Nanobody edits against a serine/threonine protein kinase

The target is a non-specific serine/threonine protein kinase from Eupercaria, possibly a single domain of it.

Target sequence: MAVFKPENVEDFYEIGEVLGSGHFAQVRKVRERATGTYWAGKFLKIRKNTCSRLGLDRSRLEEEVDILHAIQHPNIITLKDVFESRAEVVLVLEL

Starting nanobody, numbered sequentially along the chain: QVQLQESGGGLVQPGGSLRLSCAASGSIDRILTAGWYRQTPGNQRELVATIFSDGDTNYADSLKGRFTISRENAENTVYLQMNSLKPEDTAIYYCKYIIWSPSLDVRAYWGQGTQVTVSS

Modelled complex:
């Protein structure tokens, strides 16, 4: 089971410019405050219940995060951190 | 769909210099970063340097000052200038592009690797 951090992502990362956008996702450059290192953050809108058409199914995303942690594939991005707020999940991606 | 062409590796004496290059071609929507990793036998690939499309860079702490990453936007090419080379820099150097597209999301692409050998 993946553990999504309940902390505010902005406490750990400085959120920068948009690099790309999709239907329920936005990719932004982020700067890790502790190291000054740049990464990417994928900001995903999560629906509150299964009846909502706004955002992604949270349980499906949890499965995808678990698969990403288990998979070692050269073309698949490695997850550095995962944060969750009320309606948003942020995937911090190693680049 | 995305092809990477690496060049510039080889054999060099300690204290010498090499310049690696890596050109990306094919169906490229948006390059997020480009850069290099290196690998020695029995070890995982380690970060050398990356550069974002806006010019911000990451370097492995131990290599900062000796290695410089740069890019040429017009040709989708990234360069690694390696100076003051030491035997411990001997490794296979892999270029890596991170490309975003609406259809594939964020994907990594790796070159085939180029050998750098620092030996007298």
């Amino acid at each position: 089971m993946a553990v999504f951090k309940p902390e505010n992502v902005e406490d750990f990362y400085e959120i920068g410019e948009v690099l790309g956008s999709g239907h329920f996702a936005q990719v932004r450059k982020v700067r890790e405050r502790a190291t000054g290192t740049y990464w990417a953050g994928k900001f995903l809108k999560i629906r509150k219940n299964t009846c909502s058409r706004l955002g992604l199914d949270r349980s499906r995303l949890e499965e995808e995060v678990d698969i990403l942690h288990a998979i070692q594939h050269p073309n698949i991005i490695t997850l550095k951190d995962v944060f969750e707020s009320r309606a948003e999940v942020v995937l911090v991606l190693e680049l | 769909q995305v092809q990477l062409q690496e060049s510039g590796g080889g054999l060099v004496q300690p204290g010498g210099s090499l310049r690696l290059s890596c050109a990306a071609s094919g169906s490229i929507d948006r390059i997020l970063t480009a850069g290099w990793y290196r690998q020695t036998p029995g070890n995982q690939r380690e970060l050398v340097a990356t550069i974002f499309s806006d010019g911000d860079t990451n370097y492995a702490d131990s290599l900062k000052g000796r290695f410089t990453i740069s890019r040429e936007n017009a040709e989708n090419t990234v360069y690694l200038q390696m100076n003051s080379l030491k035997p411990e820099d001997t490794a296979i150097y892999y270029c890596k592009y991170i490309i975003w597209s609406p259809s594939l999301d964020v994907r990594a692409y790796w070159g085939q690797g180029t050998q750098v050998t620092v030996s007298s």

All structures and binding effects are computational predictions, not experimental measurements.

1. The first candidate carries D54→Y + A108→L. In the starting binder, the initial template, CDR2 residue D54 forms a salt bridge with target K29 near the like-charged E17, while CDR3 residue A108 packs against and hydrogen-bonds to target N75. The predicted verdict is strongly detrimental. No reliable binding pose emerges, and neither edit can be blamed individually.

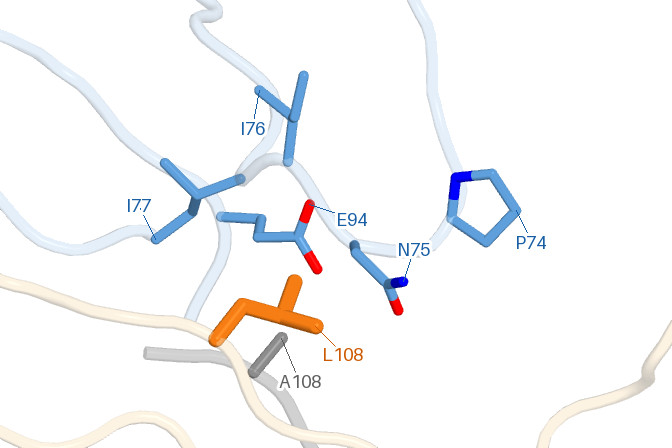
A108→L beside target P74, N75, I76, I77 and E94, with the old side chain gray, the new one orange and target residues blue. In every panel, a dashed line is a polar contact in that particular model; the discussion ignores those that don't recur across predictions.

2. D56→G removes a CDR2 side chain that pairs with target K29 and rests on target Y38. The modelled grip is looser than the template's. Glycine makes no lasting contact, and binder N58 loses its hydrogen bond to the target's Y38 backbone, suggesting that the aspartate helps seat this loop.

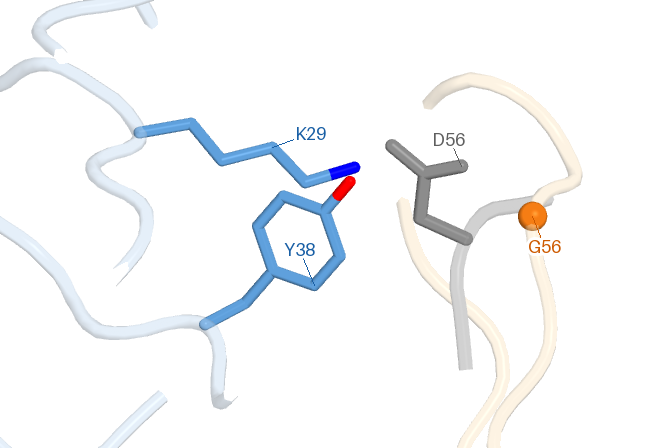
D56→G with target K29 and Y38.

3. D105→N neutralizes the CDR3 partner of target K42. Predicted binding regresses from the template. Asparagine only grazes the lysine despite its similar size, so the negative charge probably matters.

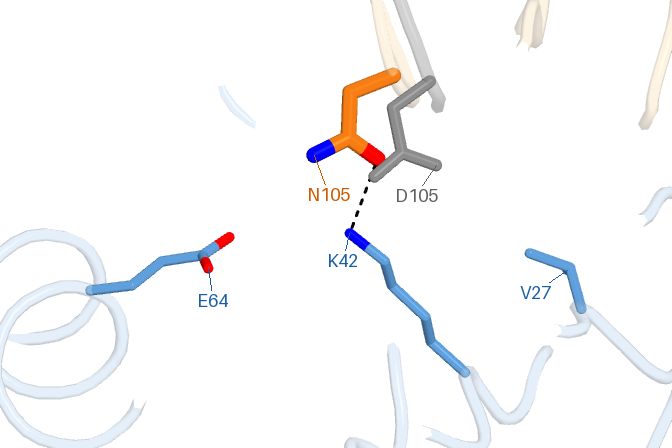
D105→N with target V27, K42 and E64.

4. D56→F puts an aromatic ring in place of the aspartate contacting target K29 and Y38. The substitution sharply reduces predicted affinity, leaving no dependable pose. Like glycine, phenylalanine cannot form the salt bridge, and its bulk may add crowding.

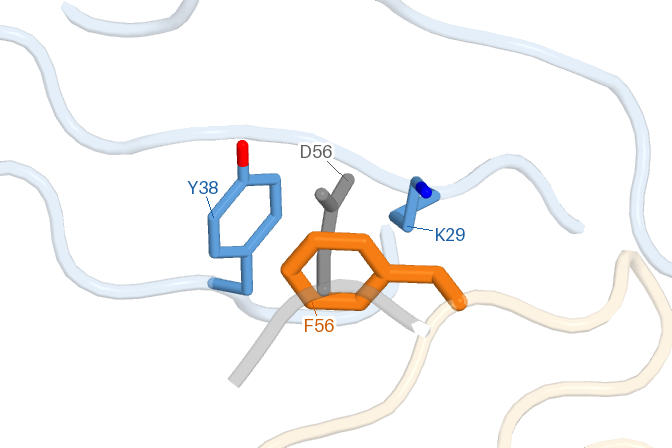
D56→F with target K29 and Y38.

5. Y109→S shortens a CDR3 residue that only brushes target N75. With this edit, the target is expected to be held about equally tightly, and the template stays. Serine is similarly peripheral, so the ring appears to contribute little, although binder A108 loses a hydrogen bond to N75.

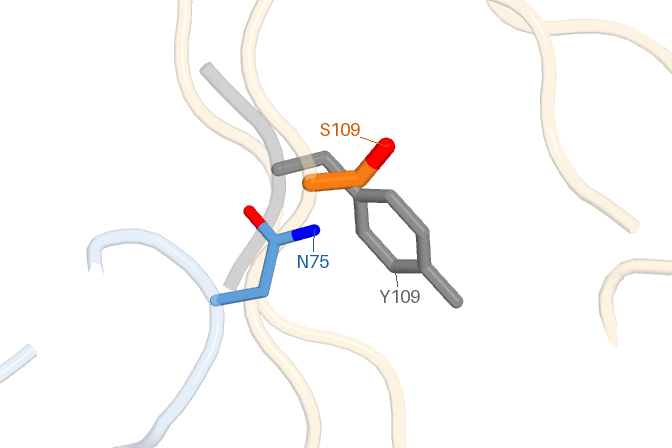
Y109→S with target N75.

6. D54→A removes the charge lying between target K29 and E17. Computed binding is diminished. Alanine scarcely reaches E17, the salt bridge disappears, and binder D56 slips off target Y38. Whether lost charge or altered loop shape is responsible is unclear.

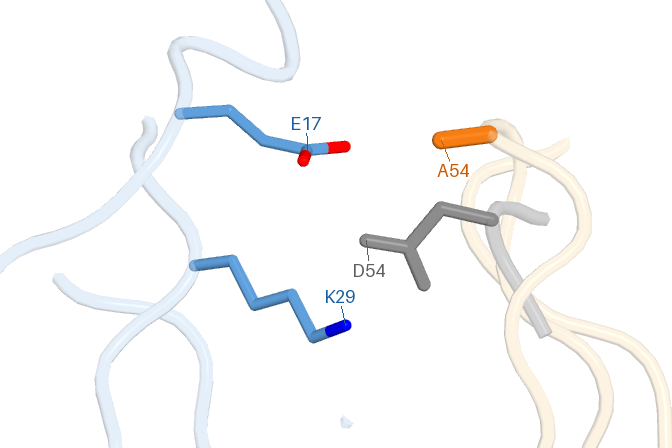
D54→A with target E17 and K29.

7. W100→L replaces the CDR3 tryptophan lying against target G20 and S21. The edit is predicted to be strongly beneficial and enters the template. Leucine packs instead on target V27, in a strand, where a compact aliphatic group may fit better. Binder K96 gains a salt bridge to target E94, I98 packs on E94, and L32 reaches target L95. These secondary gains also occur with D56→G, so they cannot alone explain the improvement.

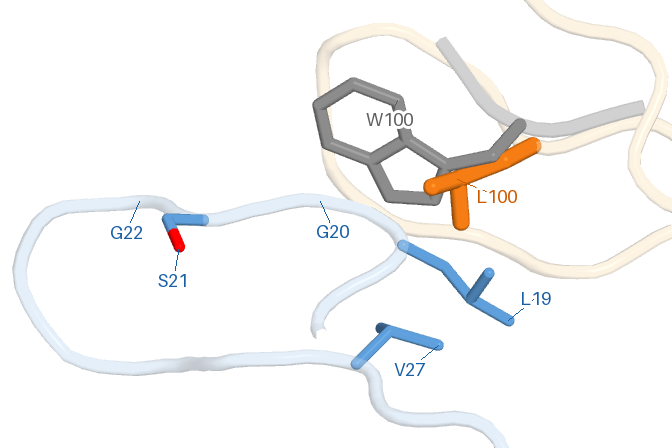
W100→L with target L19, G20, S21, G22 and V27.

8. K96→N changes the CDR3 lysine now paired with target E94. The predicted grip is much looser. Asparagine has no persistent contact, and binder I98 also leaves E94. Reaching this glutamate probably takes a long, positively charged side chain.

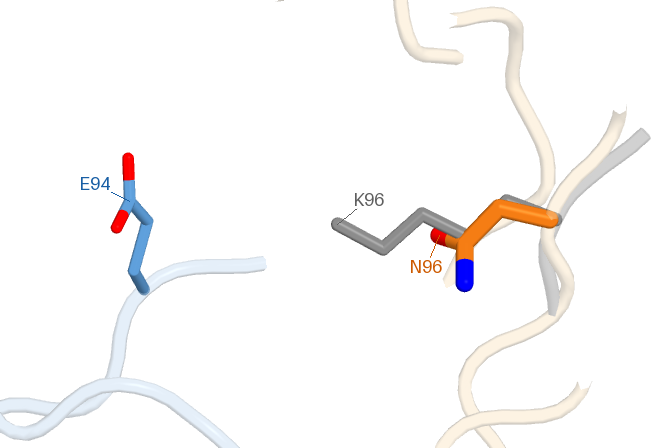
K96→N with target E94.

9. V106→T introduces a hydroxyl where CDR3 packs against target I77 and L93. The computed result is a step back from the template. Threonine hardly touches either residue, and the binder's K96 and D105 both lose their salt bridges. A polar group seems ill suited to this hydrophobic patch.

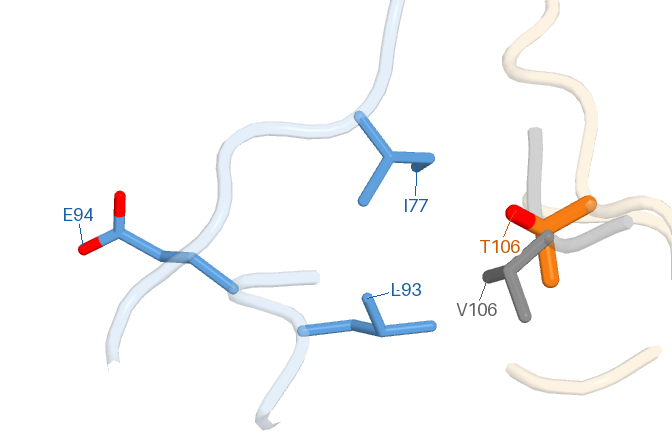
V106→T with target I77, L93 and E94.

10. L32→W + D56→Q alters a CDR1 leucine touching target L19 and L95, along with the CDR2 aspartate paired with target K29. The combination greatly reduces predicted affinity. No credible pose remains; crowding at 32 and lost charge at 56 are both plausible, but their effects cannot be separated.

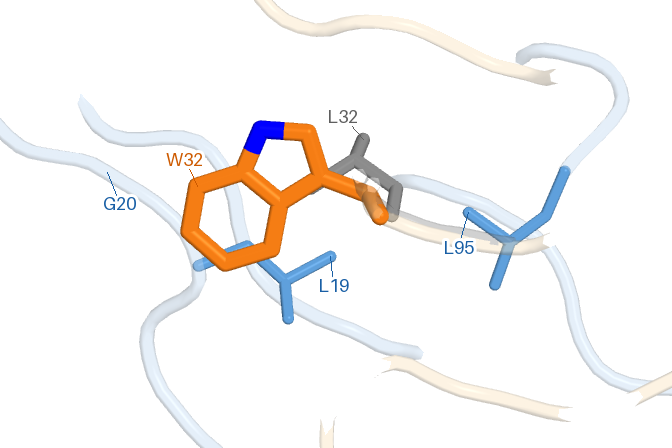
L32→W with target L19, G20 and L95.

11. D54→P places a rigid residue at the CDR2 position beside target K29 and E17. The target should be held about as tightly in the prediction, so the edit is not retained. Proline makes no stable contact, while binder F52 shifts from target Y38 and L95 toward E17 and L19. This repacking may offset the missing salt bridge.

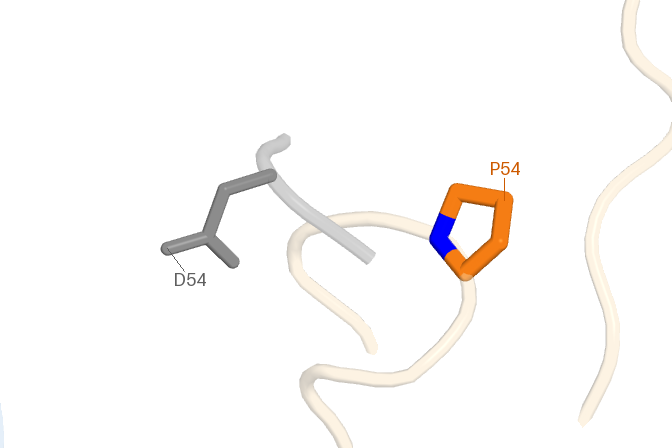
D54→P, with the old binder laid onto the new pose and no target residue close enough to draw.

12. F52→Y + A108→I changes the CDR2 ring resting on target K29, Y38 and L95, and the CDR3 alanine that now only skims target P74, N75 and I77. Predicted binding is enhanced, and both edits join the template. Tyrosine keeps the ring's partners, while isoleucine packs on N75 and I77, plausibly filling spare room. Binder S53 gains a hydrogen bond to target E17, and D105 is no longer near the like-charged target E64. Neither edit can be credited alone.

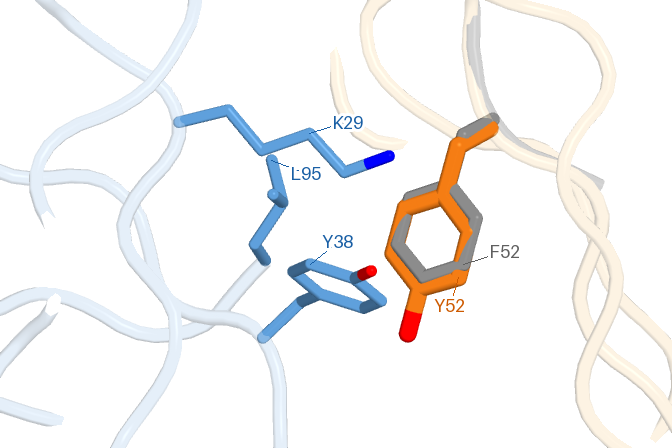
F52→Y with target K29, Y38 and L95.

13. V106→L lengthens the CDR3 side chain touching target I77 and L93. The computed verdict is beneficial, and the edit is carried forward. Leucine keeps the same partners and probably fills the hydrophobic patch more completely, consistent with threonine's poorer showing.

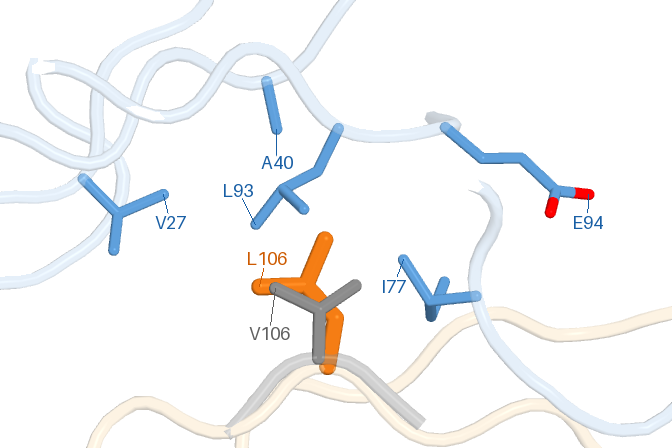
V106→L with target V27, A40, I77, L93 and E94.

14. Y52→L removes the CDR2 aromatic ring lying on target K29, Y38 and L95. The modelled grip is essentially no tighter or looser, and the template keeps tyrosine. Leucine contacts the same residues, although binder S53 loses its bond to target E17. Nonpolar packing seems more important here than aromaticity.

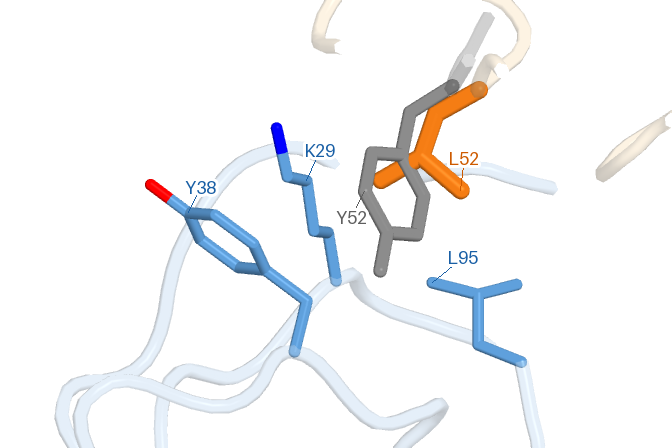
Y52→L with target K29, Y38 and L95.

15. T33→W enlarges a CDR1 residue that packs on target L95. Predicted binding falls far below the template's. Tryptophan still touches L95, but binder K96 and I98 lose target E94, and S53 loses target E17. The large ring may displace the neighboring loops.

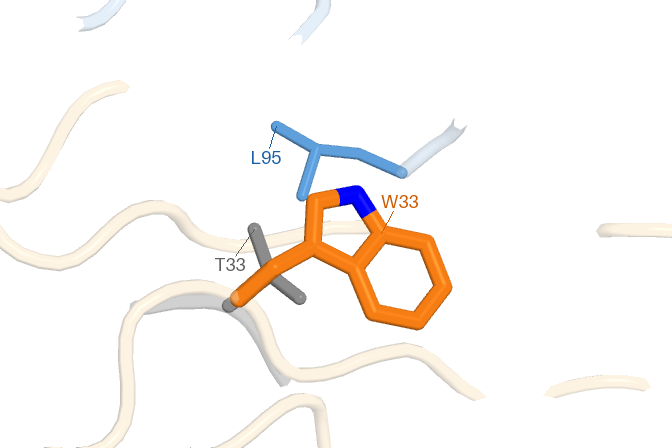
T33→W with target L95.

16. D54→G removes a CDR2 side chain that now packs on target E17 and K29 and retains its salt bridge to the latter. Computed binding is roughly preserved, and the template is unchanged. Glycine barely reaches E17; binder S53 loses its bond there, while D56 regains packing on target Y38. The salt bridge thus appears dispensable in this background. The contacts do not explain why alanine fared worse, though it was tried on an earlier template.

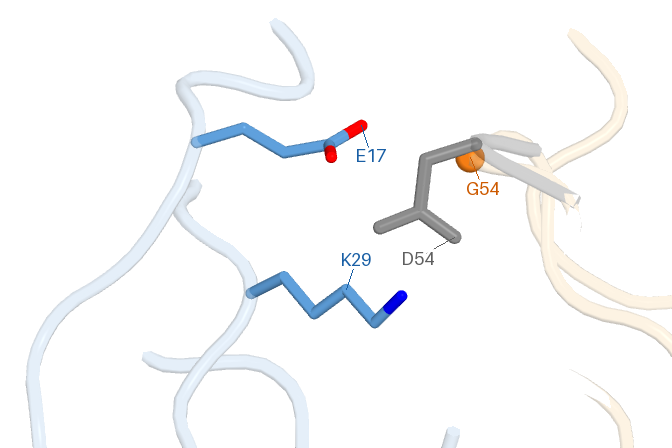
D54→G with target E17 and K29.

The best design is candidate 13, carrying F52→Y + W100→L + V106→L + A108→I. It has a confidently modelled interface and is predicted to bind far better than the starting nanobody.

Final sequence: QVQLQESGGGLVQPGGSLRLSCAASGSIDRILTAGWYRQTPGNQRELVATIYSDGDTNYADSLKGRFTISRENAENTVYLQMNSLKPEDTAIYYCKYIILSPSLDLRIYWGQGTQVTVSS

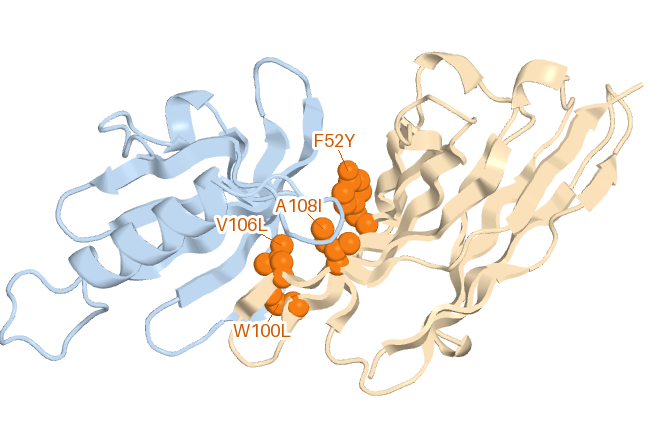
The final complex, with the target pale blue, the binder pale orange and side chains differing from the start as orange spheres.

The predictions favor aliphatic CDR3 side chains against the target's hydrophobic surface: leucine at 100 on V27, leucine at 106 on I77 and L93, and isoleucine at 108 on N75 to I77, the last tested only with another edit. Binder I98 and L104 extend this packing. They also favor complementary charges, with binder D56 facing target K29, K96 facing E94 and D105 facing K42. Near target L95, threonine suits binder position 33, while 52 accepts tyrosine or leucine. Binder position 109 tolerates serine, and 54 tolerates glycine or proline on the later templates. The changes to avoid are neutralizing 56, 96 or 105, introducing polarity at 106, and placing tryptophan at 33 or 100.